The target is the bacterial nitrogen regulatory protein P-II.

Target sequence: MIRVVCFIRPHRLEPVKSAISALGISGLSVSDVRGTGNSPERADFFGGDEGVVALPIRARLEVVVPDDMVDTVTDAIVETAQTGEPGDGKIFLERVIDAVRIRTEERGEEAV

Starting nanobody, numbered sequentially along the chain: EVQLVESGGGLVQPGGSLRLSCAASGFTFSFYPMSWVRQAPGKGLEWIGRIYLFGTINYNPSLKSLVTISRDNSKNTLYLQMNSLRAEDTATYYCARAKYGITRRITRESDYWGQGTTVTVSS

Predicted starting complex, target first:
């Protein structure tokens, strides 16, 4: 099992959610986060002479998928989130050693 | 079993148009990027383009003005529209299921290929 964690532009969240749903994958989690990544944005709209490192809001989306779905899910996220400009975000892949459904005590992929 | 069956090839006059189809079965078609590749007689393989899950397309720049790739996920079918055909477009045209890694690299690797459909452009 792989946890797919992505940080994307907020306006791409709905297309990405729709793409993942179209693949038959459920159980995704979404949160708003702030971060600079490796390419901090400047906030010079307000007239300062010095650069200010802004912490722009990004959408964090995560979902746990079977190993054989990782390529399909990452392709779907890239296709629907990509603009081609700096700041499009990143996908991180994390090995999940086990999962437990609290209600039923099911383990592994059946718990997801 | 994964199957890809191309159709729509044949003899066409220079300046003509042709639409090729590729019927897919044995896998979930909507989960895979798909490619068109051609091979002229006595030549190597020439990549035409790749269409991704939701309709984004990368074309071979040298062919971009001549072809249009599309897919219909509800019919498990990949299409290639070719216009203004020339004698040098005479080839066997293959449909292929693209192979992706977990990286975002565009690759030309494919894991399943059809048998091909032959297009002959001749007077």
């Amino acid at each position: 099992m792989i946890r797919v964690v992505c940080f994307i532009r907020p306006h791409r969240l709905e297309p990405v959610k729709s793409a993942i749903s179209a693949l038959g994958i459920s159980g995704l989690s979404v949160s708003d986060v702030r971060g600079t990544g490796n390419s901090p944005e400047r906030a010079d709209f307000f007239g300062g002479d010095e650069g200010v490192v802004a912490l722009p809001i990004r959408a964090r989306l995560e979902v746990v998928v079977p190993d054989d779905m990782v390529d399909t899910v990452t392709d779907a996220i890239v296709e629907t989130a990509q603009t081609g400009e700096p700041g499009d975000g990143k996908i991180f892949l994390e090995r999940v050693i086990d999962a437990v459904r609290i209600r039923t005590e099911e383990r592994g992929e059946e718990a997801v | 079993e994964v199957q890809l069956v191309e159709s729509g090839g044949g003899l066409v006059q220079p300046g003509g148009s042709l639409r090729l189809s590729c019927a897919a079965s044995g896998f979930t078609f909507s989960f895979y990027p798909m490619s068109w590749v051609r091979q002229a007689p006595g030549k190597g393989l020439e990549w035409i383009g790749r269409i991704y899950l939701f309709g984004t397309i990368n074309y071979n720049p040298s062919l971009k003005s001549l072809v249009t790739i599309s897919r219909d996920n509800s019919k498990n079918t990949l299409y290639l529209q070719m216009n203004s055909l020339r004698a040098e477009d005479t080839a066997t045209y293959y449909c292929a299921r693209a192979k992706y890694g977990i990286t975002r690299r565009i690759t030309r690797e494919s894991d399943y290929w059809g048998q091909g459909t032959t297009v002959t452009v001749s007077s």

All structures and binding effects described here are computed, not measured.

The first mutant, Leu53→Ile in the nanobody's CDR2, scores far below the starting sequence. Leu53 rests against Ala76 on a target helix, and its backbone hydrogen-bonds to target Glu79. With isoleucine, no reliable binding pose emerges. Moving the side-chain branch next to the backbone may make for a more awkward fit in this sequence, but there are no dependable new contacts to confirm that.

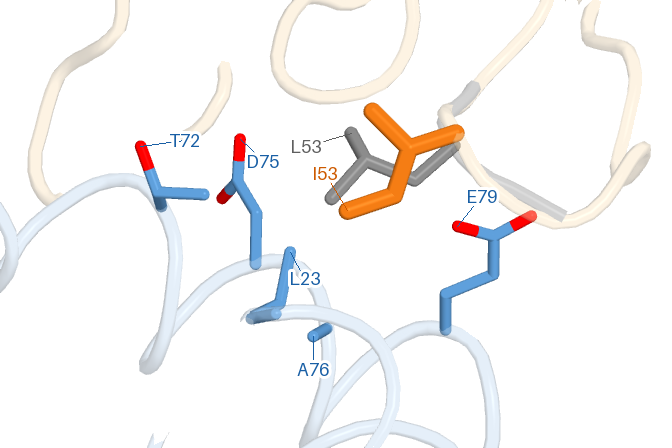
Leu53→Ile, with the old side chain in gray, the new one in orange, and target Leu23, Thr72, Asp75, Ala76 and Glu79 in blue. These views use one predicted model apiece and draw its polar contacts as dashes; the text counts only contacts that most of the models share.

Tyr52→Met, one position earlier in CDR2, scores above the starting sequence. The tyrosine lies against target Glu79, while methionine keeps that contact and also reaches Asp75, one helical turn away. A slim, flexible side chain probably follows this surface more easily than a rigid ring. This mutant becomes the parent sequence.

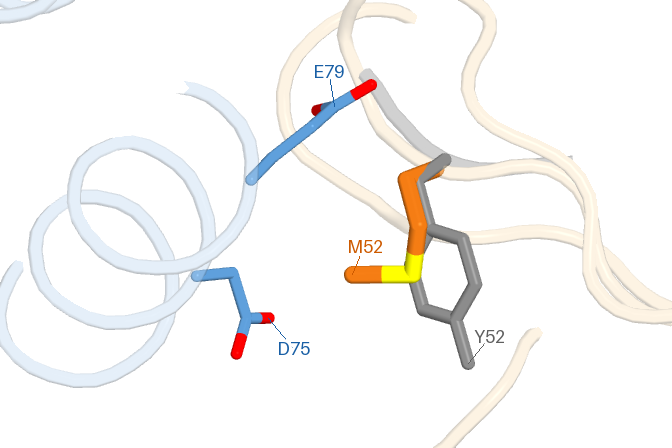
Tyr52→Met beside target Asp75 and Glu79.

With Phe54→Ile in CDR2, the design scores far below the parent sequence. The phenylalanine ring sits against target Ala19, Ala22, Ala76 and Glu79, with a backbone hydrogen bond to Glu79, whereas the mutant cannot be placed with confidence. Alanines leave room for a broad side chain, and isoleucine, though also hydrophobic, likely lacks the reach and flat face to cover them.

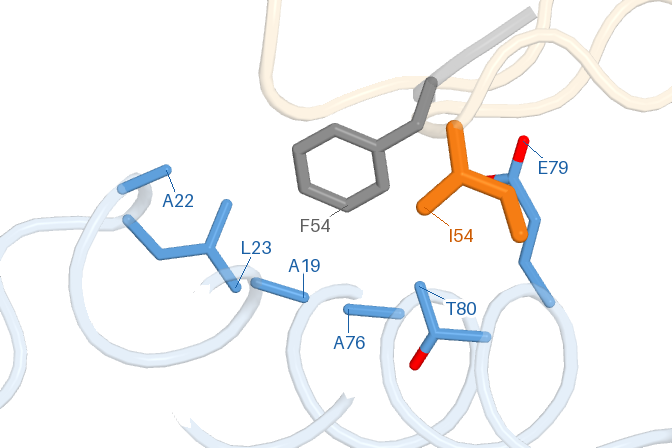
Phe54→Ile laid onto the earlier design's pose, among target Ala19, Ala22, Leu23, Ala76, Glu79 and Thr80.

In CDR3, Ile102→His scores about level with the parent sequence. Isoleucine makes a nonpolar contact with target Leu93, and histidine instead hydrogen-bonds to target Asp71. One interaction may simply compensate for the other, so the new hydrogen bond brings no clear advantage. Ile102 stays.

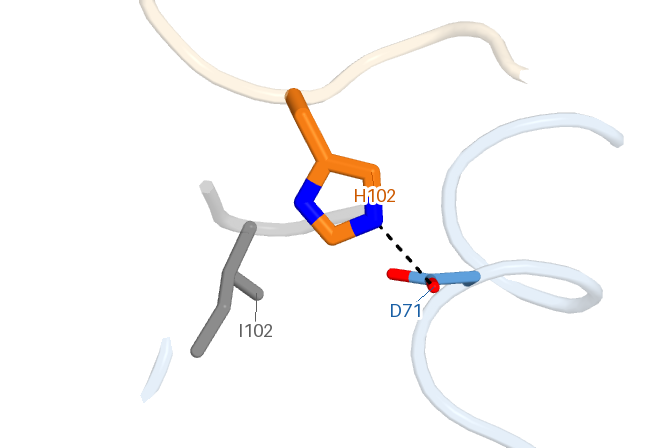
Ile102→His near target Asp71, with the old binder laid onto the new pose.

The CDR1 mutation Phe31→Glu scores far below the parent sequence. Phe31 nestles against target Leu23, Met69 and Thr72, and its backbone hydrogen-bonds to Thr72. The glutamate mutant has no trustworthy pose. The likely cost is twofold: the ring no longer covers a largely nonpolar patch, and a carboxylate would have to shed water to take its place.

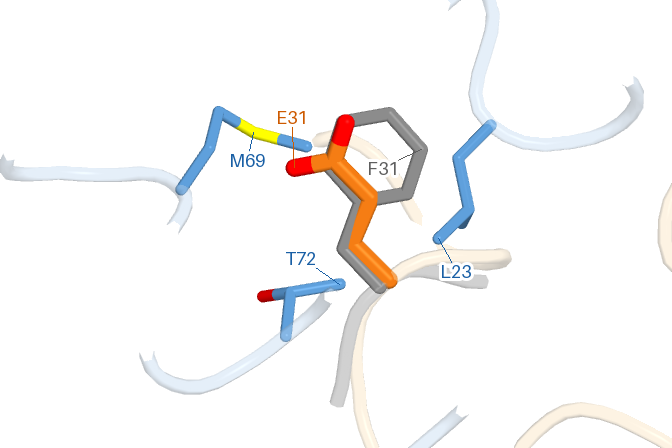
Phe31→Glu with target Leu23, Met69 and Thr72.

Back in CDR2, Phe54→Ser scores far below the parent sequence. Serine removes the ring that touches target Ala19, Ala22, Ala76 and Glu79, and the predicted complex becomes uncertain. Since neither a small polar residue nor isoleucine can stand in, the size and shape of phenylalanine seem to matter along with its hydrophobicity.

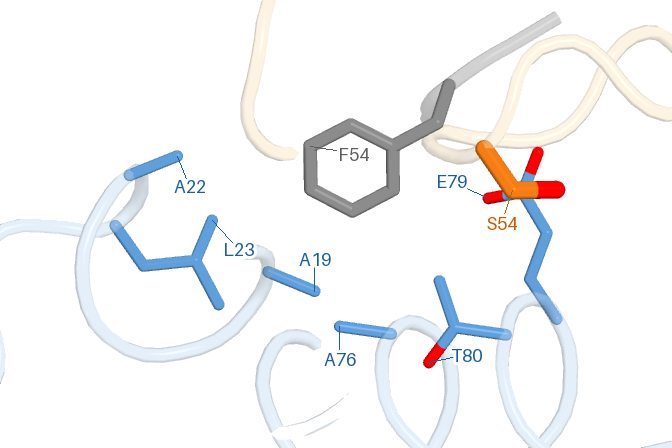
Phe54→Ser laid onto the earlier design's pose, with target Ala19, Ala22, Leu23, Ala76, Glu79 and Thr80.

Gly101→His in CDR3 scores much the same as the parent sequence. The glycine only grazes target Asp71, and histidine finds no consistent partner on the target. There appears to be room for a larger residue here but little for it to do, and the mutation is not kept.

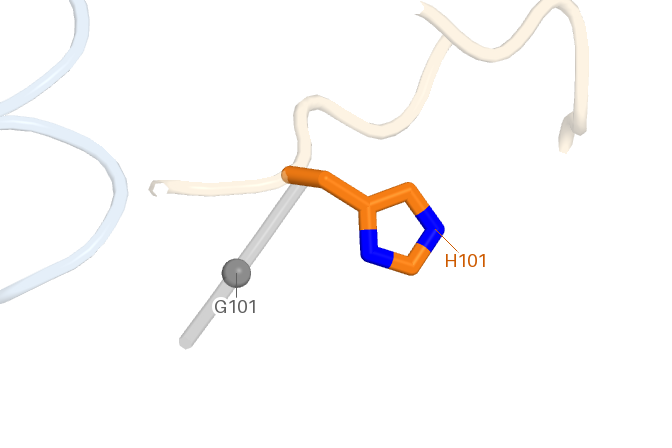
Gly101→His, with the old binder laid onto the new pose and no target residue close enough to draw.

The Met52→Asp mutant, in CDR2, scores far below the parent sequence. Methionine lies along target Asp75 and Glu79, while aspartate yields no convincing pose. Charge repulsion is a reasonable explanation, since a carboxylate here would face both acidic side chains. It also fits the observation that tyrosine and methionine, both neutral, can sit against Glu79.

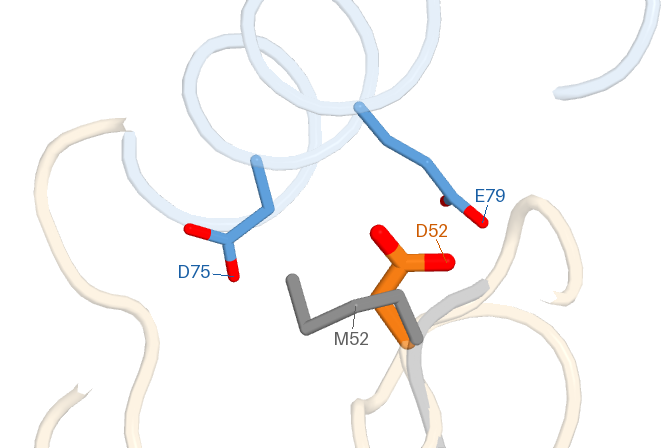
Met52→Asp laid onto the earlier design's pose, next to target Asp75 and Glu79.

Leu53→Ile, now tested with Met52 beside it in CDR2, scores far below the parent sequence. Leucine still touches target Ala76 and bonds through its backbone to Glu79, and isoleucine again leaves the binding mode unresolved. Methionine next door is evidently not enough to accommodate the swap.

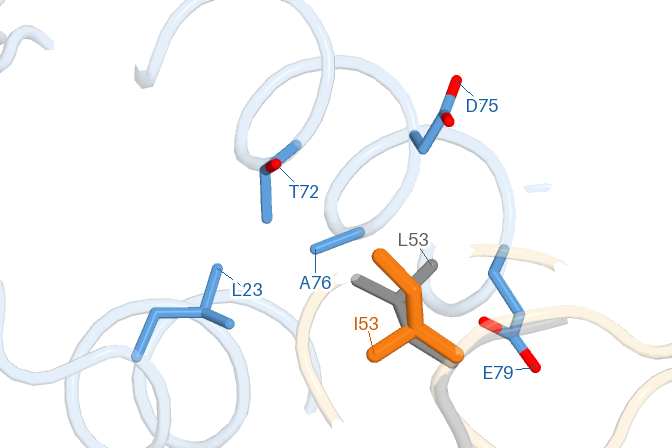
Leu53→Ile with target Leu23, Thr72, Asp75, Ala76 and Glu79.

Asp111→Phe, near the end of CDR3, scores above the parent sequence and is carried forward. Neither residue makes a lasting contact with the target, so the contacts at this position do not explain the result. The changes appear elsewhere: binder Pro33 now meets target Asp75, binder Phe54 reaches target Leu23, and the backbone of binder Ile102 hydrogen-bonds to target Asp75. The mutation may alter how the loops settle, or it may help by removing a negative charge from a binder facing an acidic surface.

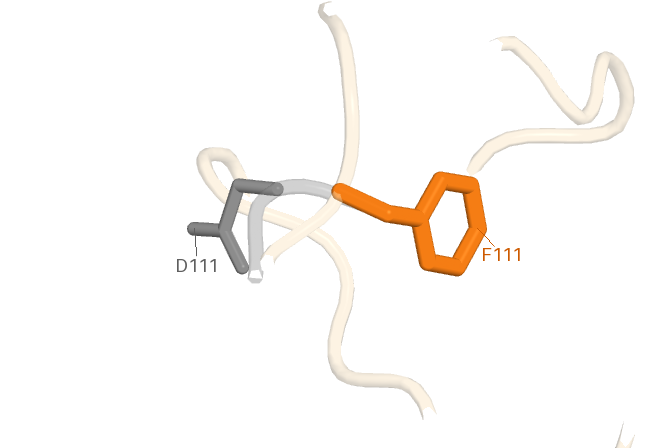
Asp111→Phe, with the old binder laid onto the new pose and no target residue near enough to show.

In CDR2, Leu53→Val scores below the new parent sequence. Valine preserves the backbone hydrogen bond to target Glu79 but loses leucine's contact with target Ala76. Being a carbon shorter, it probably falls short of the helix surface.

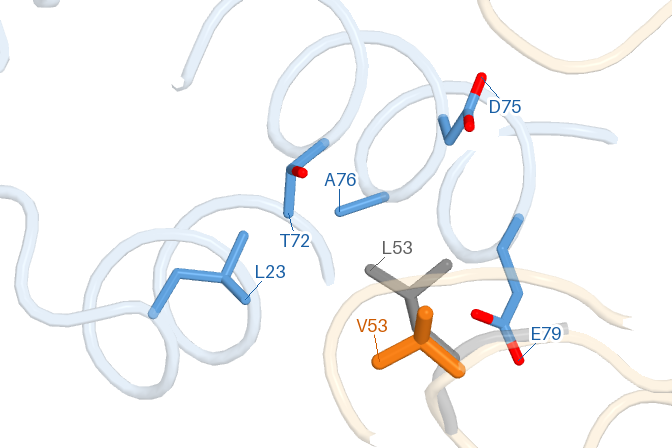
Leu53→Val with target Leu23, Thr72, Asp75, Ala76 and Glu79.

At the same position, Leu53→Tyr scores far below the parent sequence. The backbone bond to target Glu79 survives, but the side chain leaves target Ala76 for Leu23 and Thr72. Binder Phe31 and Phe54 both lose target Leu23, and Phe54 also loses Ala76 while picking up Thr80. The tyrosine seems to crowd the two phenylalanines, making its own contacts at the expense of theirs.

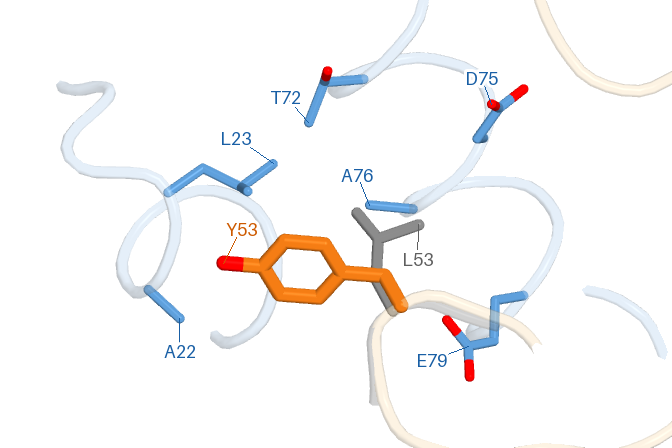
Leu53→Tyr among target Ala22, Leu23, Thr72, Asp75, Ala76 and Glu79.

Gly55→Val, further along CDR2, gives a mutant that scores below the parent sequence. Both residues hydrogen-bond to target Glu79 through the backbone. Nearby, binder Leu53 gains a contact with target Asp75, but binder Phe54 loses target Ala22 and Leu23. Glycine allows backbone angles that valine disfavors, so the mutation may reshape the turn and draw the ring away from part of its patch.

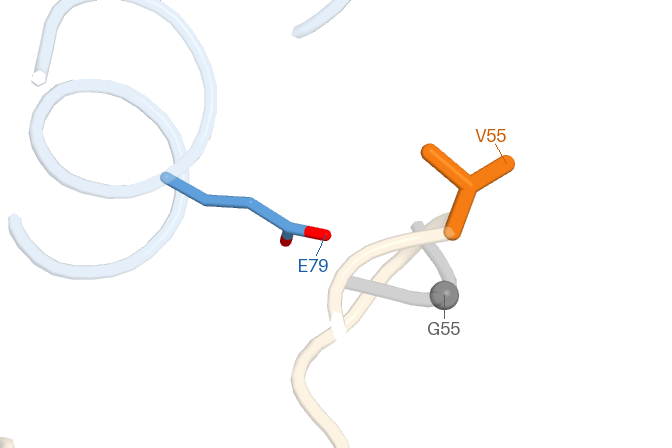
Gly55→Val next to target Glu79.

Pro33→Asn in CDR1 scores roughly on a par with the parent sequence. Proline rests on target Asp75, which asparagine only brushes, and binder Phe54 loses target Ala22 and Leu23. The contacts do not explain why this costs so little, and they caution against blaming the Gly55→Val result on those same Phe54 losses alone. Pro33 is retained.

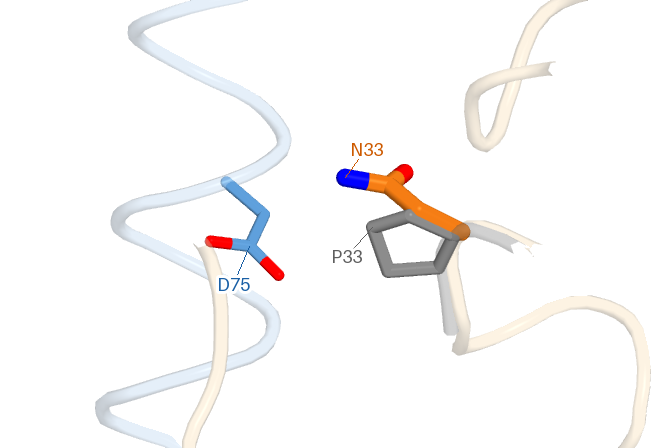
Pro33→Asn beside target Asp75.

The neighboring CDR1 mutation, Tyr32→Arg, scores above the parent sequence. Tyrosine makes only marginal contact with target Thr72, whereas arginine forms a salt bridge with target Asp71. A long, positively charged side chain suits this acidic stretch of helix, and the new pairing is the likely source of the gain. Arg32 joins the parent sequence.

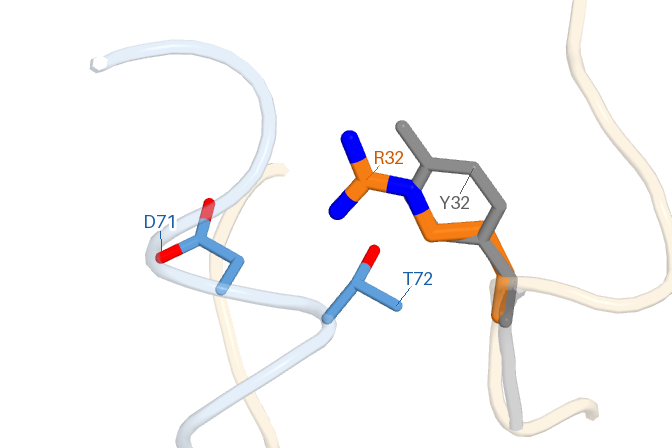
Tyr32→Arg with target Asp71 and Thr72.

With Arg32 and Phe111 now in the binder, Leu53→Ile in CDR2 scores about level with the parent sequence. Isoleucine keeps leucine's contact with target Ala76 and the backbone bond to Glu79, and it also touches target Thr72 and Asp75. A mutation that was very costly in earlier backgrounds is tolerated here, perhaps because the interface is better supported elsewhere. Neither Arg32 nor Phe111 can be credited alone, as both were added since it was previously tried. Leu53 stays.

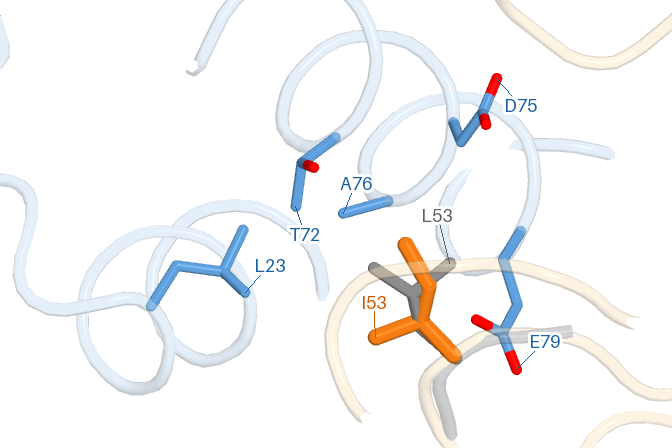
Leu53→Ile alongside target Leu23, Thr72, Asp75, Ala76 and Glu79.

Tyr100→Ala in CDR3 scores neither clearly above nor clearly below the parent sequence. Both residues merely skim target Asp71, which suggests that this aromatic ring contributes little to predicted binding. The mutation is not carried forward.

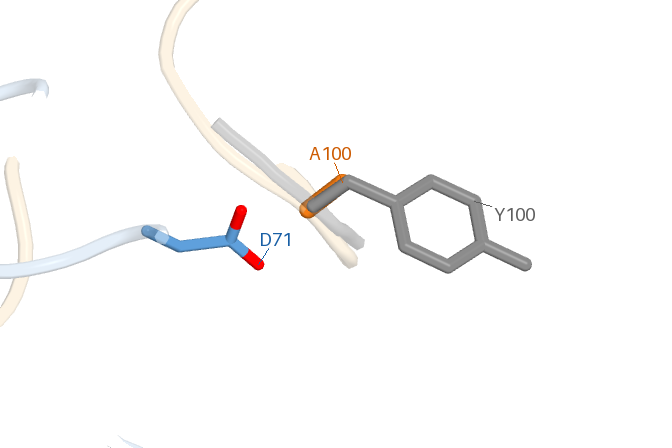
Tyr100→Ala near target Asp71.

Arg32→Lys in CDR1 scores about the same as the parent sequence. The salt bridge to target Asp71 gives way to glancing contacts with target Asp71 and Thr72. Since little changes without the bridge, arginine's advantage over tyrosine may owe more to positive charge near an acidic surface than to one precise pairing. Arg32 is kept.

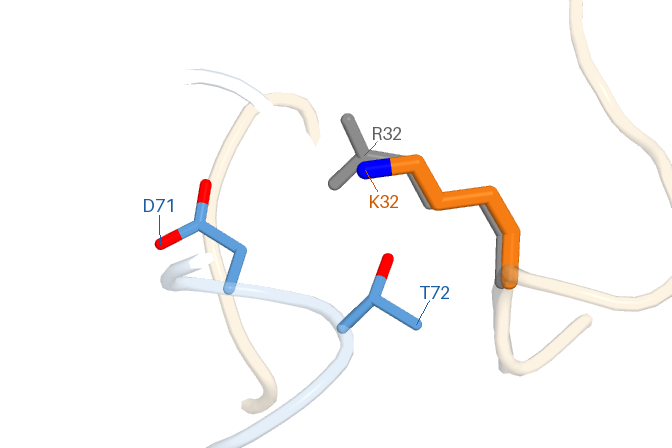
Arg32→Lys with target Asp71 and Thr72.

The best design overall combines Tyr32→Arg, Tyr52→Met and Asp111→Phe. It scores far above the starting sequence, and its interface is predicted with confidence.

Final nanobody: EVQLVESGGGLVQPGGSLRLSCAASGFTFSFRPMSWVRQAPGKGLEWIGRIMLFGTINYNPSLKSLVTISRDNSKNTLYLQMNSLRAEDTATYYCARAKYGITRRITRESFYWGQGTTVTVSS

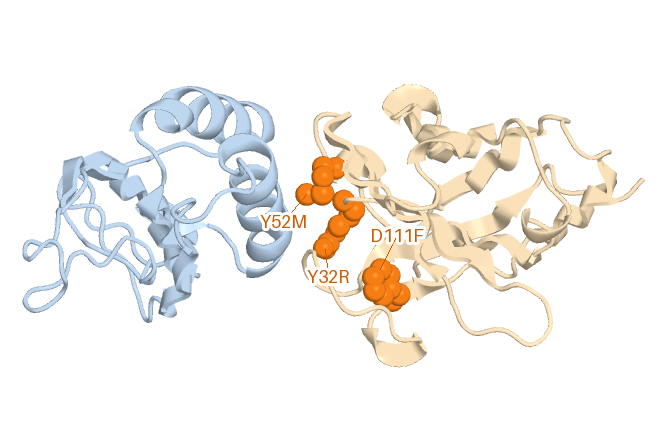
The whole final complex, with the target in pale blue, the binder in pale orange, and the side chains that differ from the start as orange spheres.

Against this target, the predictions favor a binder that covers a nonpolar helical patch and complements the acidic residues beside it. Two binder phenylalanines do the covering: Phe31 on target Leu23, Met69 and Thr72, and Phe54 across target Ala19, Ala22, Leu23, Ala76 and Glu79. Binder position 53 suits a medium-sized aliphatic side chain that reaches target Ala76, with leucine the dependable choice and isoleucine tolerated in only one of the backgrounds tested. The CDR2 backbone from Leu53 through Thr56 hydrogen-bonds to target Glu79, helped by the Thr56 side chain, and glycine is preferred to valine at binder position 55.

Along the acidic side, the predictions favor arginine or lysine at binder position 32, near target Asp71, and a flexible, neutral methionine at 52, against target Asp75 and Glu79. Phenylalanine is preferred to aspartate at binder position 111, apparently for indirect reasons, while positions 33, 100, 101 and 102 each tolerate the one substitution tried. The things to avoid in the binder are acidic residues at 31 or 52, loss of the ring at 54, and a side chain at 53 that is either too short to reach the helix or bulky enough to crowd the phenylalanines.